# Design review: a minibinder for an Azospirillum DUF5615 protein

The target is a DUF5615 domain-containing protein from Azospirillum.

Target sequence: MFFLLDENVAKCCAEPTPVYTAQRSIHVEGLGPQAPDLDIFRFVLAAGCILVTKDGDDFESIMREWGEPVPMVVFPGATRAAEQRSLLLRAAAIIEDEVRQAPVRQFTFDGDGTLVSYDF

Starting binder: NEEEDEREAAELYRELMRLLQLFRARLYEASRFGGGNREEDRELKRRIRDKVDEAYERVRSGRLSEENRLILQNVADNAERILYNAERRRERRQ

Predicted complex (target, then binder):
């Protein structure tokens, strides 16, 4: 599975791992630095990847207006950089299994760092 | 030697990631403008498949550390999934 990392996600999340692949939106041709959230959303929709962001509310608003949701992982705003990578590493296999069963799901982490699905 | 094998696997990982980035960018461009360049897309898919085949050969060789083997296998599996999904989308729209 492939994560597209919004600019506010720690860059260490894009380092090679055995359990997922990821790329930062700033390195994607056609997006780049300071890409509008709508453009990031449209890229995720077209490329069929999973969005990772700290700004879940912004993308939830876009999905409501656009009428086509994408799978998304939202870090709580207080999540530190090293914690973000650790959470993705632990959650990646679970996210892959859940998206395979229901392709459009939204995820976040509770106070214990446990992956939880949510609706908006 | 093992160091050379690991360096070559890392280079193959980076090249495959670069090709996949190009492919995703073309999917995005096509979604915005209603089309693409069929010859360029065919060539890009062929290059991706060639790199995936090379990646699996290196994975099967037994010459990589377990971590780097899994890293390379993971990107190759991702590449096959992306190509498969893109072909299915195209078939549904034709």

All structures and effects described here come from computational prediction, not from measurement.

## Contacts along helices 1 and 3

Design 1 applies Tyr28Arg + Leu70Glu + Arg89Lys to the starting binder, the initial reference. Binder Tyr28 lies against target Gly30, Leu31, Arg42 and Phe43, Leu70 rests on target Pro18, and Arg89 hydrogen-bonds to the target's Ala46 backbone. The modelled interaction gets much weaker, and no reliable pose emerges. Placing arginine beside target Arg42 is one plausible cause.

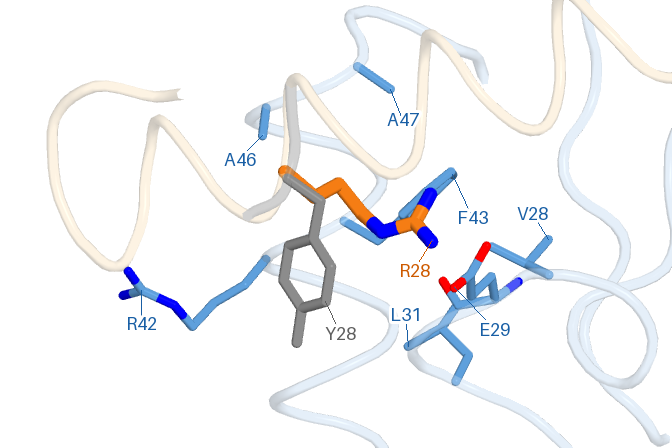
Tyr28Arg overlaid on the reference pose near target Arg42 and Phe43, with the old side chain gray, the new one orange and target residues blue. Here and below, any dashes link polar atoms that lie close in one sampled model; a bond that most other predictions lack is treated as absent in the text.

Design 2, Leu70Val + Arg89Gln, changes the same contacts with target Pro18 and Ala46. It is predicted to diminish binding sharply. The binder's placement becomes uncertain; both replacements are shorter and may fail to reach their partners.

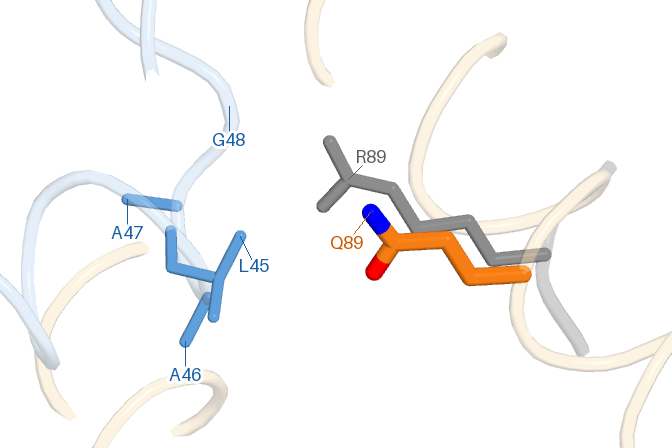
Arg89Gln near target Leu45, Ala46 and Ala47.

Design 3 is Leu27Phe + Leu70Trp + Asn78Tyr. Binder Leu27 grazes target Ala46 and Ala47, Leu70 meets target Pro18, and Asn78 hydrogen-bonds to target Thr21. The combination is predicted to be very harmful. No dependable complex forms in the model, perhaps because three added aromatic groups crowd the interface.

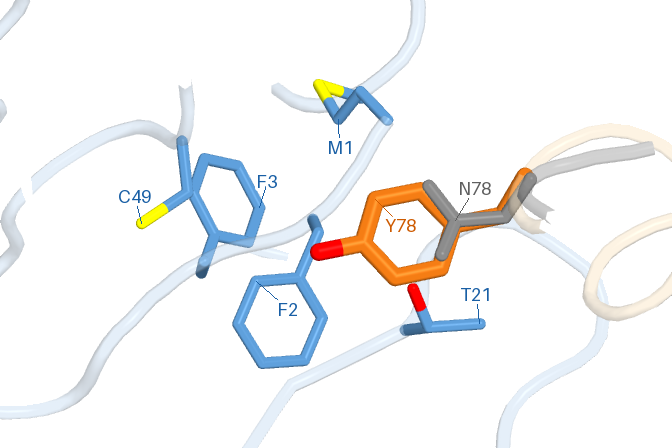
Asn78Tyr overlaid on the reference pose near target Met1, Phe2 and Thr21.

## The target's Glu29 loop and N-terminal region

Design 4 makes Ala25Ser + Glu29Phe. Binder Ala25 touches target Glu29, while the binder's own Glu29 has no consistent partner. The modelled interaction gets stronger, and this becomes the reference. Ser25 hydrogen-bonds to the backbone of target Glu29, and Phe29 covers target Glu29 and Gly30. Binder Gln21 also bonds to that backbone and Arg32 gains a salt bridge to target Asp39, although Tyr28 loses target Leu31. The new contacts may help, as may removing an acid near an acidic loop.

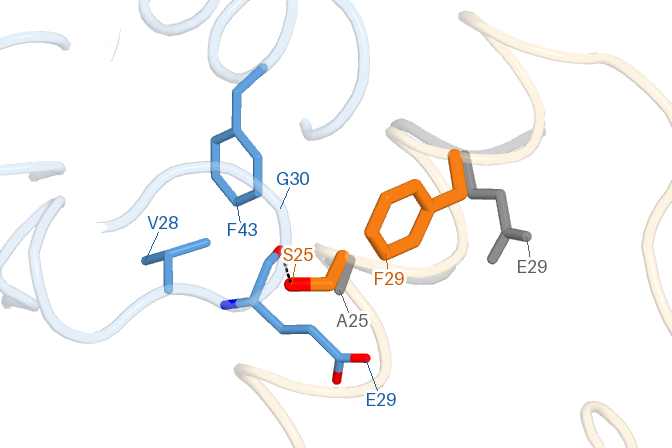
Ala25Ser + Glu29Phe beside target Val28, Glu29 and Gly30.

Design 5 is Ser25Ala + Asn78Ser + Arg81Gln. Binder Ser25 and Asn78 bond to the backbones of target Glu29 and Met1, respectively, and Arg81 pairs with target Glu96 close to target Arg100. Predicted binding falls steeply. Without a trustworthy pose the cause is unclear, though three polar contacts are disturbed together.

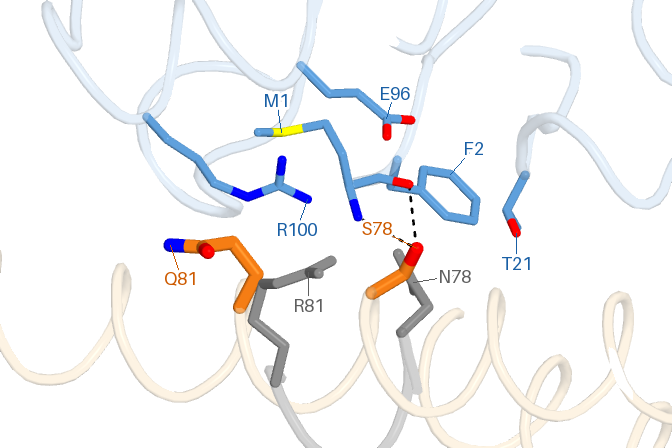
Asn78Ser + Arg81Gln with target Met1, Thr21, Glu96 and Arg100.

Design 6 combines Tyr13Met + Glu67Lys + Asn74Thr. Binder Tyr13 rests on target Pro16, Glu67 skims target Pro18, and Asn74 touches that proline and bonds to the target's Tyr20 backbone. The modelled interaction gets much weaker. The binder docks differently: Met13 has no steady partner, Lys67 meets target Gln23, and Thr74 reaches target Met1 and Phe2. The original contacts along the proline-rich loop may help set its orientation.

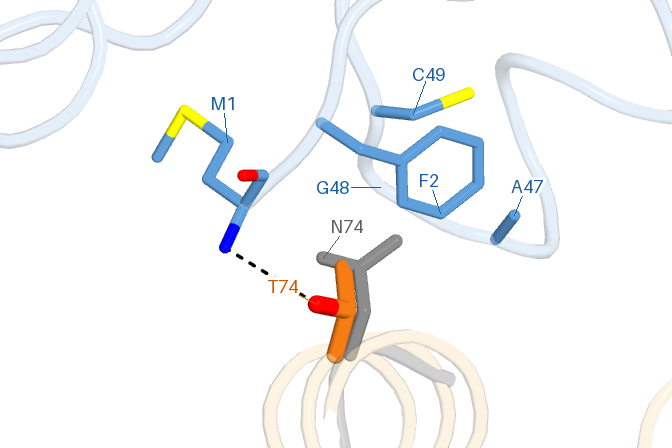
Asn74Thr near target Met1 and Phe2, with the old binder overlaid on the new pose.

## Helix 1 and the surface around target Phe2 and Phe43

Design 7 makes Met17Lys + Tyr28Phe. Binder Met17 contacts target Thr21, and Tyr28 lies against target Gly30, Arg42 and Phe43. The pair is predicted to be very harmful, leaving the pose unresolved. Burying a lysine charge could be costly, but loss of the tyrosine hydroxyl cannot be excluded as a cause.

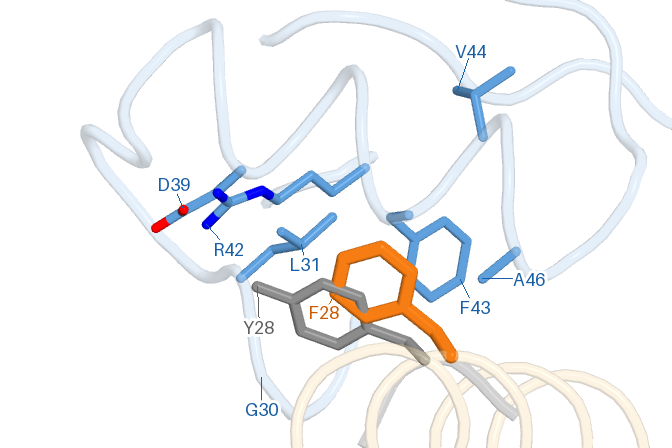
Tyr28Phe overlaid on the reference pose near target Asp39, Arg42 and Phe43.

Design 8 is Gln21Val + Asn74Ser + Arg81Gln. Binder Gln21 touches target Gln23 and Val28 and bonds to the target's Glu29 backbone; Asn74 bonds to target Tyr20, and Arg81 pairs with target Glu96. The mutations are predicted to diminish binding greatly. Val21 keeps its packing and Ser74 still touches target Pro18, but all three polar links disappear, as does binder Val75's contact with target Thr21. Together these losses may outweigh new contacts with target Phe2 and Ala47.

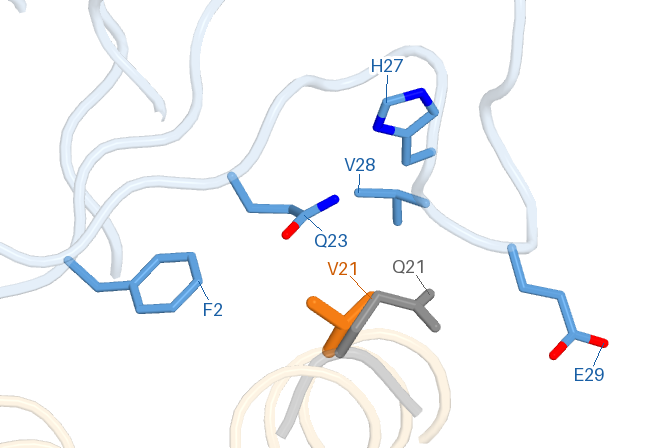
Gln21Val beside target Gln23, Val28 and Glu29.

Design 9 carries Arg24Asp + Leu27Ala + Ile71Trp. Binder Arg24 lies across target Phe2, Phe43 and Ala47, Leu27 grazes target Ala46 and Ala47, and Ile71 fits against target Pro16, Thr17 and Pro18. The modelled interaction becomes far weaker, with no convincing placement. A short, charged aspartate probably suits the nonpolar patch poorly, and tryptophan may be too large for the loop.

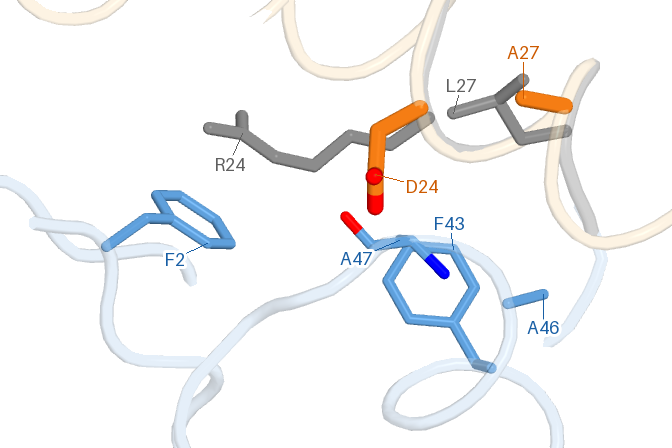
Arg24Asp + Leu27Ala overlaid on the reference pose near target Phe2, Phe43, Ala46 and Ala47.

Design 10 carries Arg24Met + Ser31Asp + Arg81Gln. Binder Arg24 occupies that same patch, Ser31 brushes target Ala46, and Arg81 sits near target Glu96 and Arg100. The set is predicted to boost binding and becomes the reference. Met24 keeps the contacts with target Phe2, Phe43 and Ala47 without bringing a charge, while Asp31 forms a salt bridge to target Arg42. Binder Tyr28 regains target Leu31, and Gln81 has no lasting contact. Better matching of both nonpolar surface and charge is a likely explanation, although no mutation is isolated.

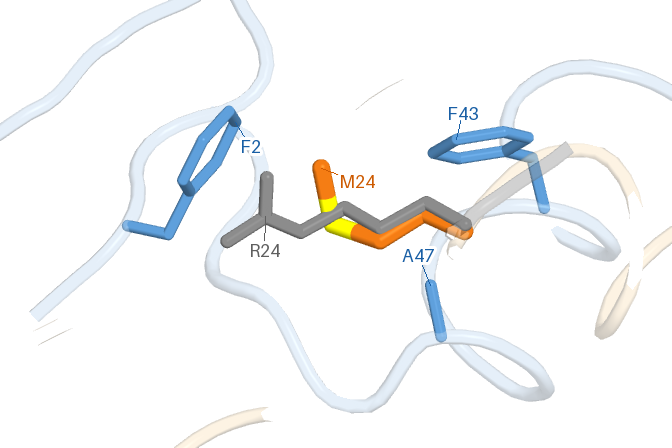
Arg24Met against target Phe2, Phe43 and Ala47.

Design 11 is Tyr13Phe + Leu27Arg + Tyr28Trp. Binder Tyr13 meets target Pro16, Leu27 skims target Ala46 and Ala47, and Tyr28 contacts target Gly30, Leu31, Arg42 and Phe43. Predicted binding drops sharply. Phe13 keeps its contact, Arg27 finds none, and Trp28 additionally reaches target Asp39, but binder Phe29 leaves target Glu29 and Gly30. The larger ring may displace its neighbour, and Arg27 may be unfavorable near the two alanines.

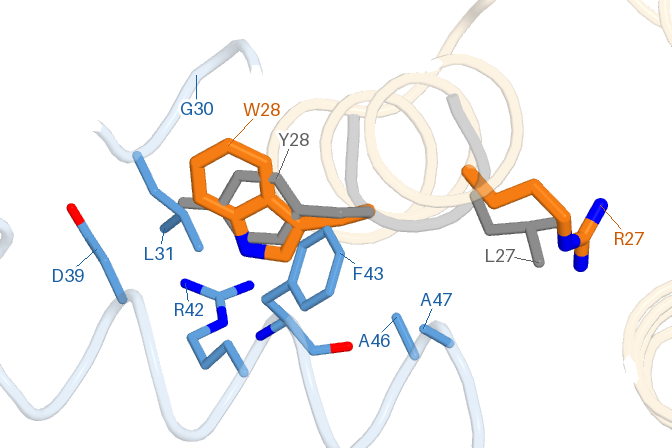
Tyr28Trp + Leu27Arg with target Asp39, Arg42, Phe43 and Ala46.

Design 12 makes Leu27Ala + Asp31Glu. Binder Leu27 has only its glancing contacts, while Asp31 pairs with target Arg42 and touches target Ala46. The change is predicted to be harmless but no improvement, so the reference stays. Glu31 keeps the alanine contact and loses the salt bridge, while binder Arg89 gains a bond to the target's Ala47 backbone. Neither that bridge nor the leucine appears essential.

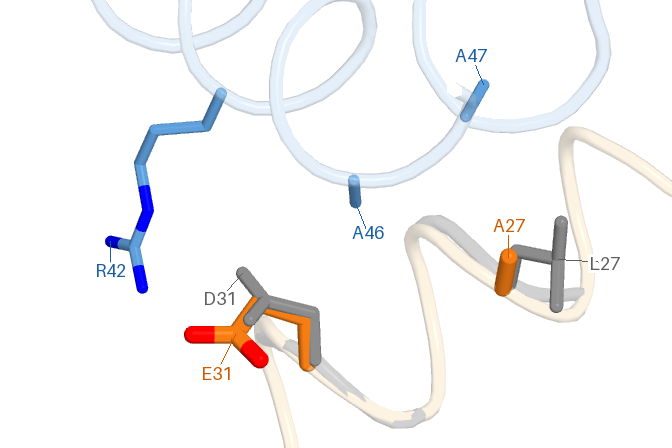
Asp31Glu + Leu27Ala near target Arg42, Ala46 and Ala47.

## Helix 3 from target Pro18 to target Cys49

Design 13 is Asn74Ala + Asn78Ser. Binder Asn74 bonds to the backbones of target Thr17 and Tyr20 and packs along that loop; Asn78 bonds to the target's Met1 backbone and touches target Thr21. The modelled interaction gets stronger, making this the reference. The Ala74 backbone and Ser78 both hydrogen-bond to target Thr21, and Ser78 retains the Met1 bond. Binder Leu20 reaches target Phe2, and Gln21 switches its bond from target Glu29 to target Gln23. Smaller side chains may let the helix settle closer. Asn78Ser also appears in design 5, so its accompanying residues seem to matter.

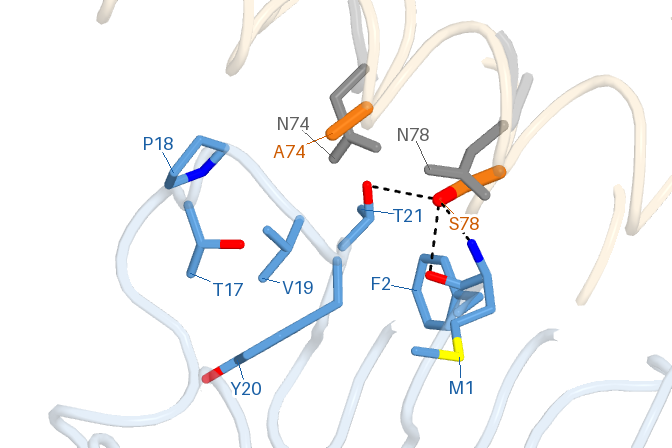
Asn74Ala + Asn78Ser with target Met1, Pro18, Tyr20 and Thr21.

Design 14 combines Leu20Ala + Leu70Asp + Arg92Lys. Binder Leu20 touches target Phe2, Leu70 touches target Pro18, and Arg92 has no regular partner. The set is predicted to be harmful. Ala20 and Asp70 keep those neighbours, but binder Met24 and Ile82 lose target Cys49, and Gln21 loses its bond to target Gln23. Reduced nonpolar coverage of the two target rings may be responsible.

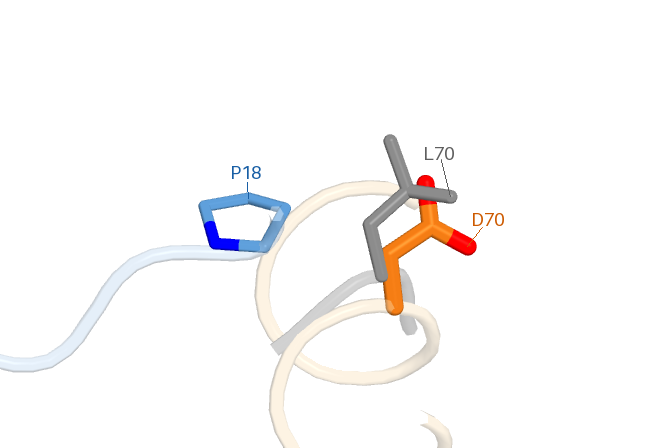
Leu70Asp beside target Pro18.

Design 15 is Leu20Ala + Ile82Gln. Both original residues contact target Phe2, and Ile82 also meets target Cys49. The modelled interaction gets weaker. Both replacements still touch Phe2, and Gln82 bonds to the target's Ala47 backbone, but the Cys49 contacts and binder Asn85's bond to target Gly48 vanish. A new hydrogen bond apparently fails to repay the lost packing, though Leu20Ala, shared with design 14, may contribute.

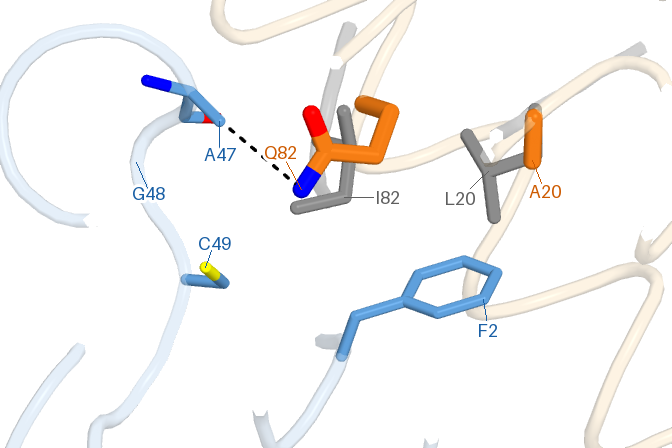
Ile82Gln + Leu20Ala near target Phe2, Ala47 and Cys49.

## The helix 1 face and the interface rim

Design 16 makes Met24Lys + Phe29Tyr. Binder Met24 sits among target Phe2, Phe43, Ala47 and Cys49, and Phe29 covers target Glu29 and Gly30. The pair is predicted to diminish binding severely, and no reliable pose remains. Lysine in the nonpolar patch is a likely cause. Earlier references accommodate arginine there, however, so charge alone is an incomplete explanation, and the added hydroxyl may also matter.

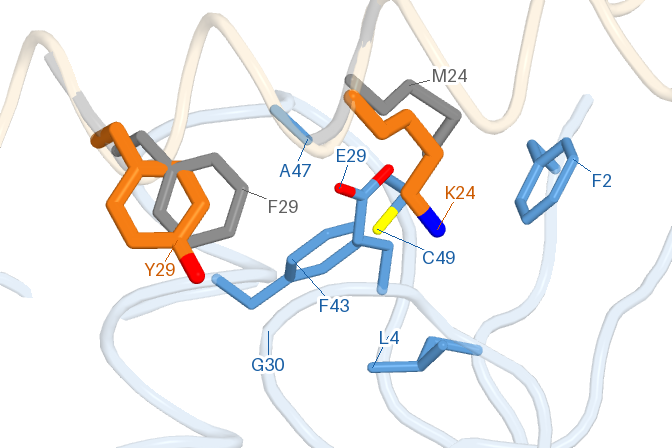
Met24Lys + Phe29Tyr overlaid on the reference pose near target Phe2, Glu29, Gly30 and Phe43.

Design 17, Ser25Ala + Phe29Met, replaces the serine bonded to the target's Glu29 backbone and the ring covering that loop. Predicted binding is essentially unchanged, and the reference stays. Ala25 still touches target Glu29 without the bond, and Met29 only brushes target Gly30. This suggests that design 4 may owe more to removing the binder's glutamate than to these particular contacts.

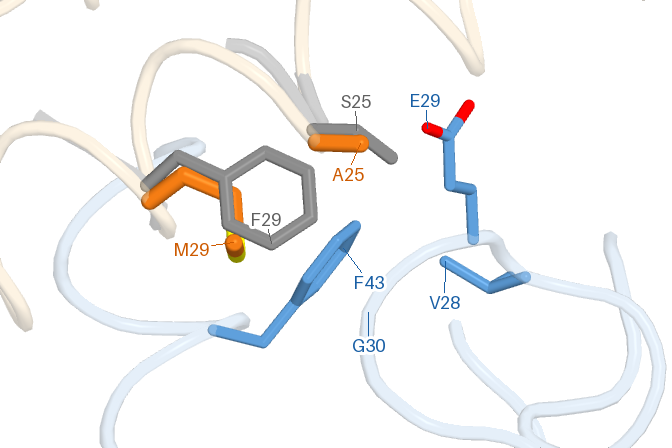
Ser25Ala + Phe29Met beside target Glu29 and Gly30.

Design 18 is Leu22Phe + Arg32Ile. Binder Leu22 grazes target Glu29, while Arg32 pairs with target Asp39 and lies against target Arg42. The mutations are predicted to be neutral and are not kept. Both new residues make only marginal contact. Losing the salt bridge may be offset by relieving repulsion between the arginines.

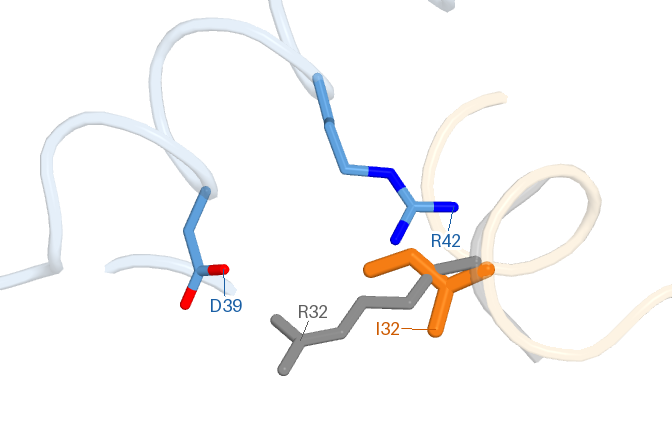
Arg32Ile near target Asp39 and Arg42.

Design 19 combines Leu27Ala + Leu70Gln + Ala74Phe. Binder Leu27 skims target Ala46 and Ala47, Leu70 rests on target Pro18, and the Ala74 backbone bonds to target Thr21. The modelled interaction weakens. Phe74 spreads over target Pro18, Val19 and Tyr20 but loses the backbone bond, and Gln70 hardly reaches the proline. Binder Leu20 and Gln21 lose target Phe2 and Gln23, respectively, suggesting that the ring props the binder away.

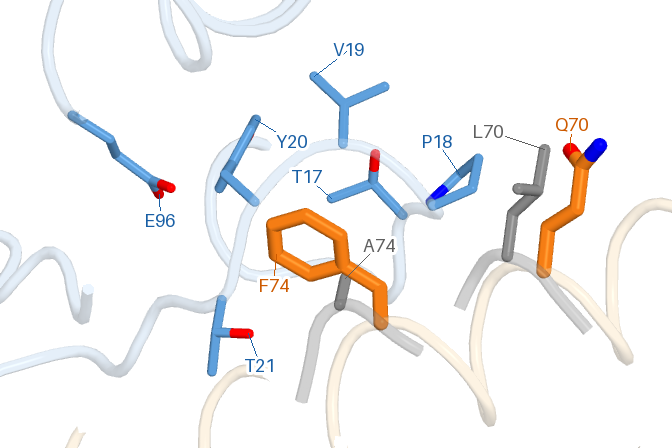
Ala74Phe + Leu70Gln with target Pro18, Val19, Tyr20 and Thr21.

## The whole interface

Design 13 is the best overall, with much stronger predicted binding than the start. It carries Arg24Met + Ala25Ser + Glu29Phe + Ser31Asp + Asn74Ala + Asn78Ser + Arg81Gln.

Final binder: NEEEDEREAAELYRELMRLLQLFMSRLYFADRFGGGNREEDRELKRRIRDKVDEAYERVRSGRLSEENRLILQAVADSAEQILYNAERRRERRQ

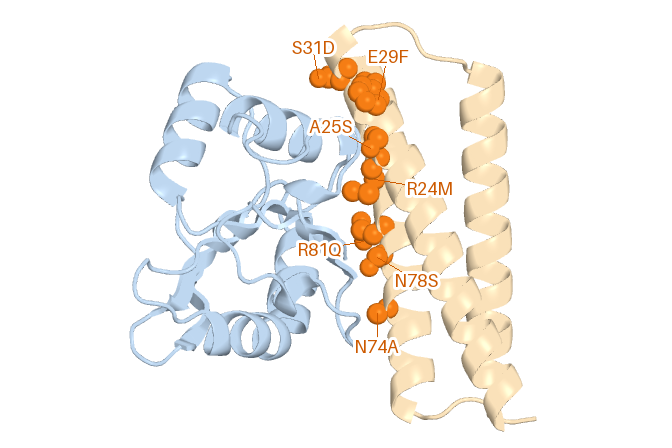
The final complex, with the target pale blue, the binder pale orange and side chains that differ from the start as orange spheres.

Every design changes several residues, so preferences at single positions are inferences. The predictions favor nonpolar coverage of target Phe2, Phe43, Ala47 and Cys49 by binder Met24, supported by Met17, Leu20 and Ile82, with Tyr28 against target Arg42 and Phe43. On helix 3, they favor Leu70 and Ile71 against target Pro18, and the small pair Ala74 and Ser78 at target Thr21.

The rim is more permissive. Binder position 25 accepts serine or alanine, 29 phenylalanine or methionine, and 31 either acid, while the salt bridges from 31 and 32 each appear dispensable. The predictions disfavor aspartate or lysine at binder position 24, replacing Tyr28, polar residues at 70 or 82, and bulky aromatics at 70, 71, 74 or 78.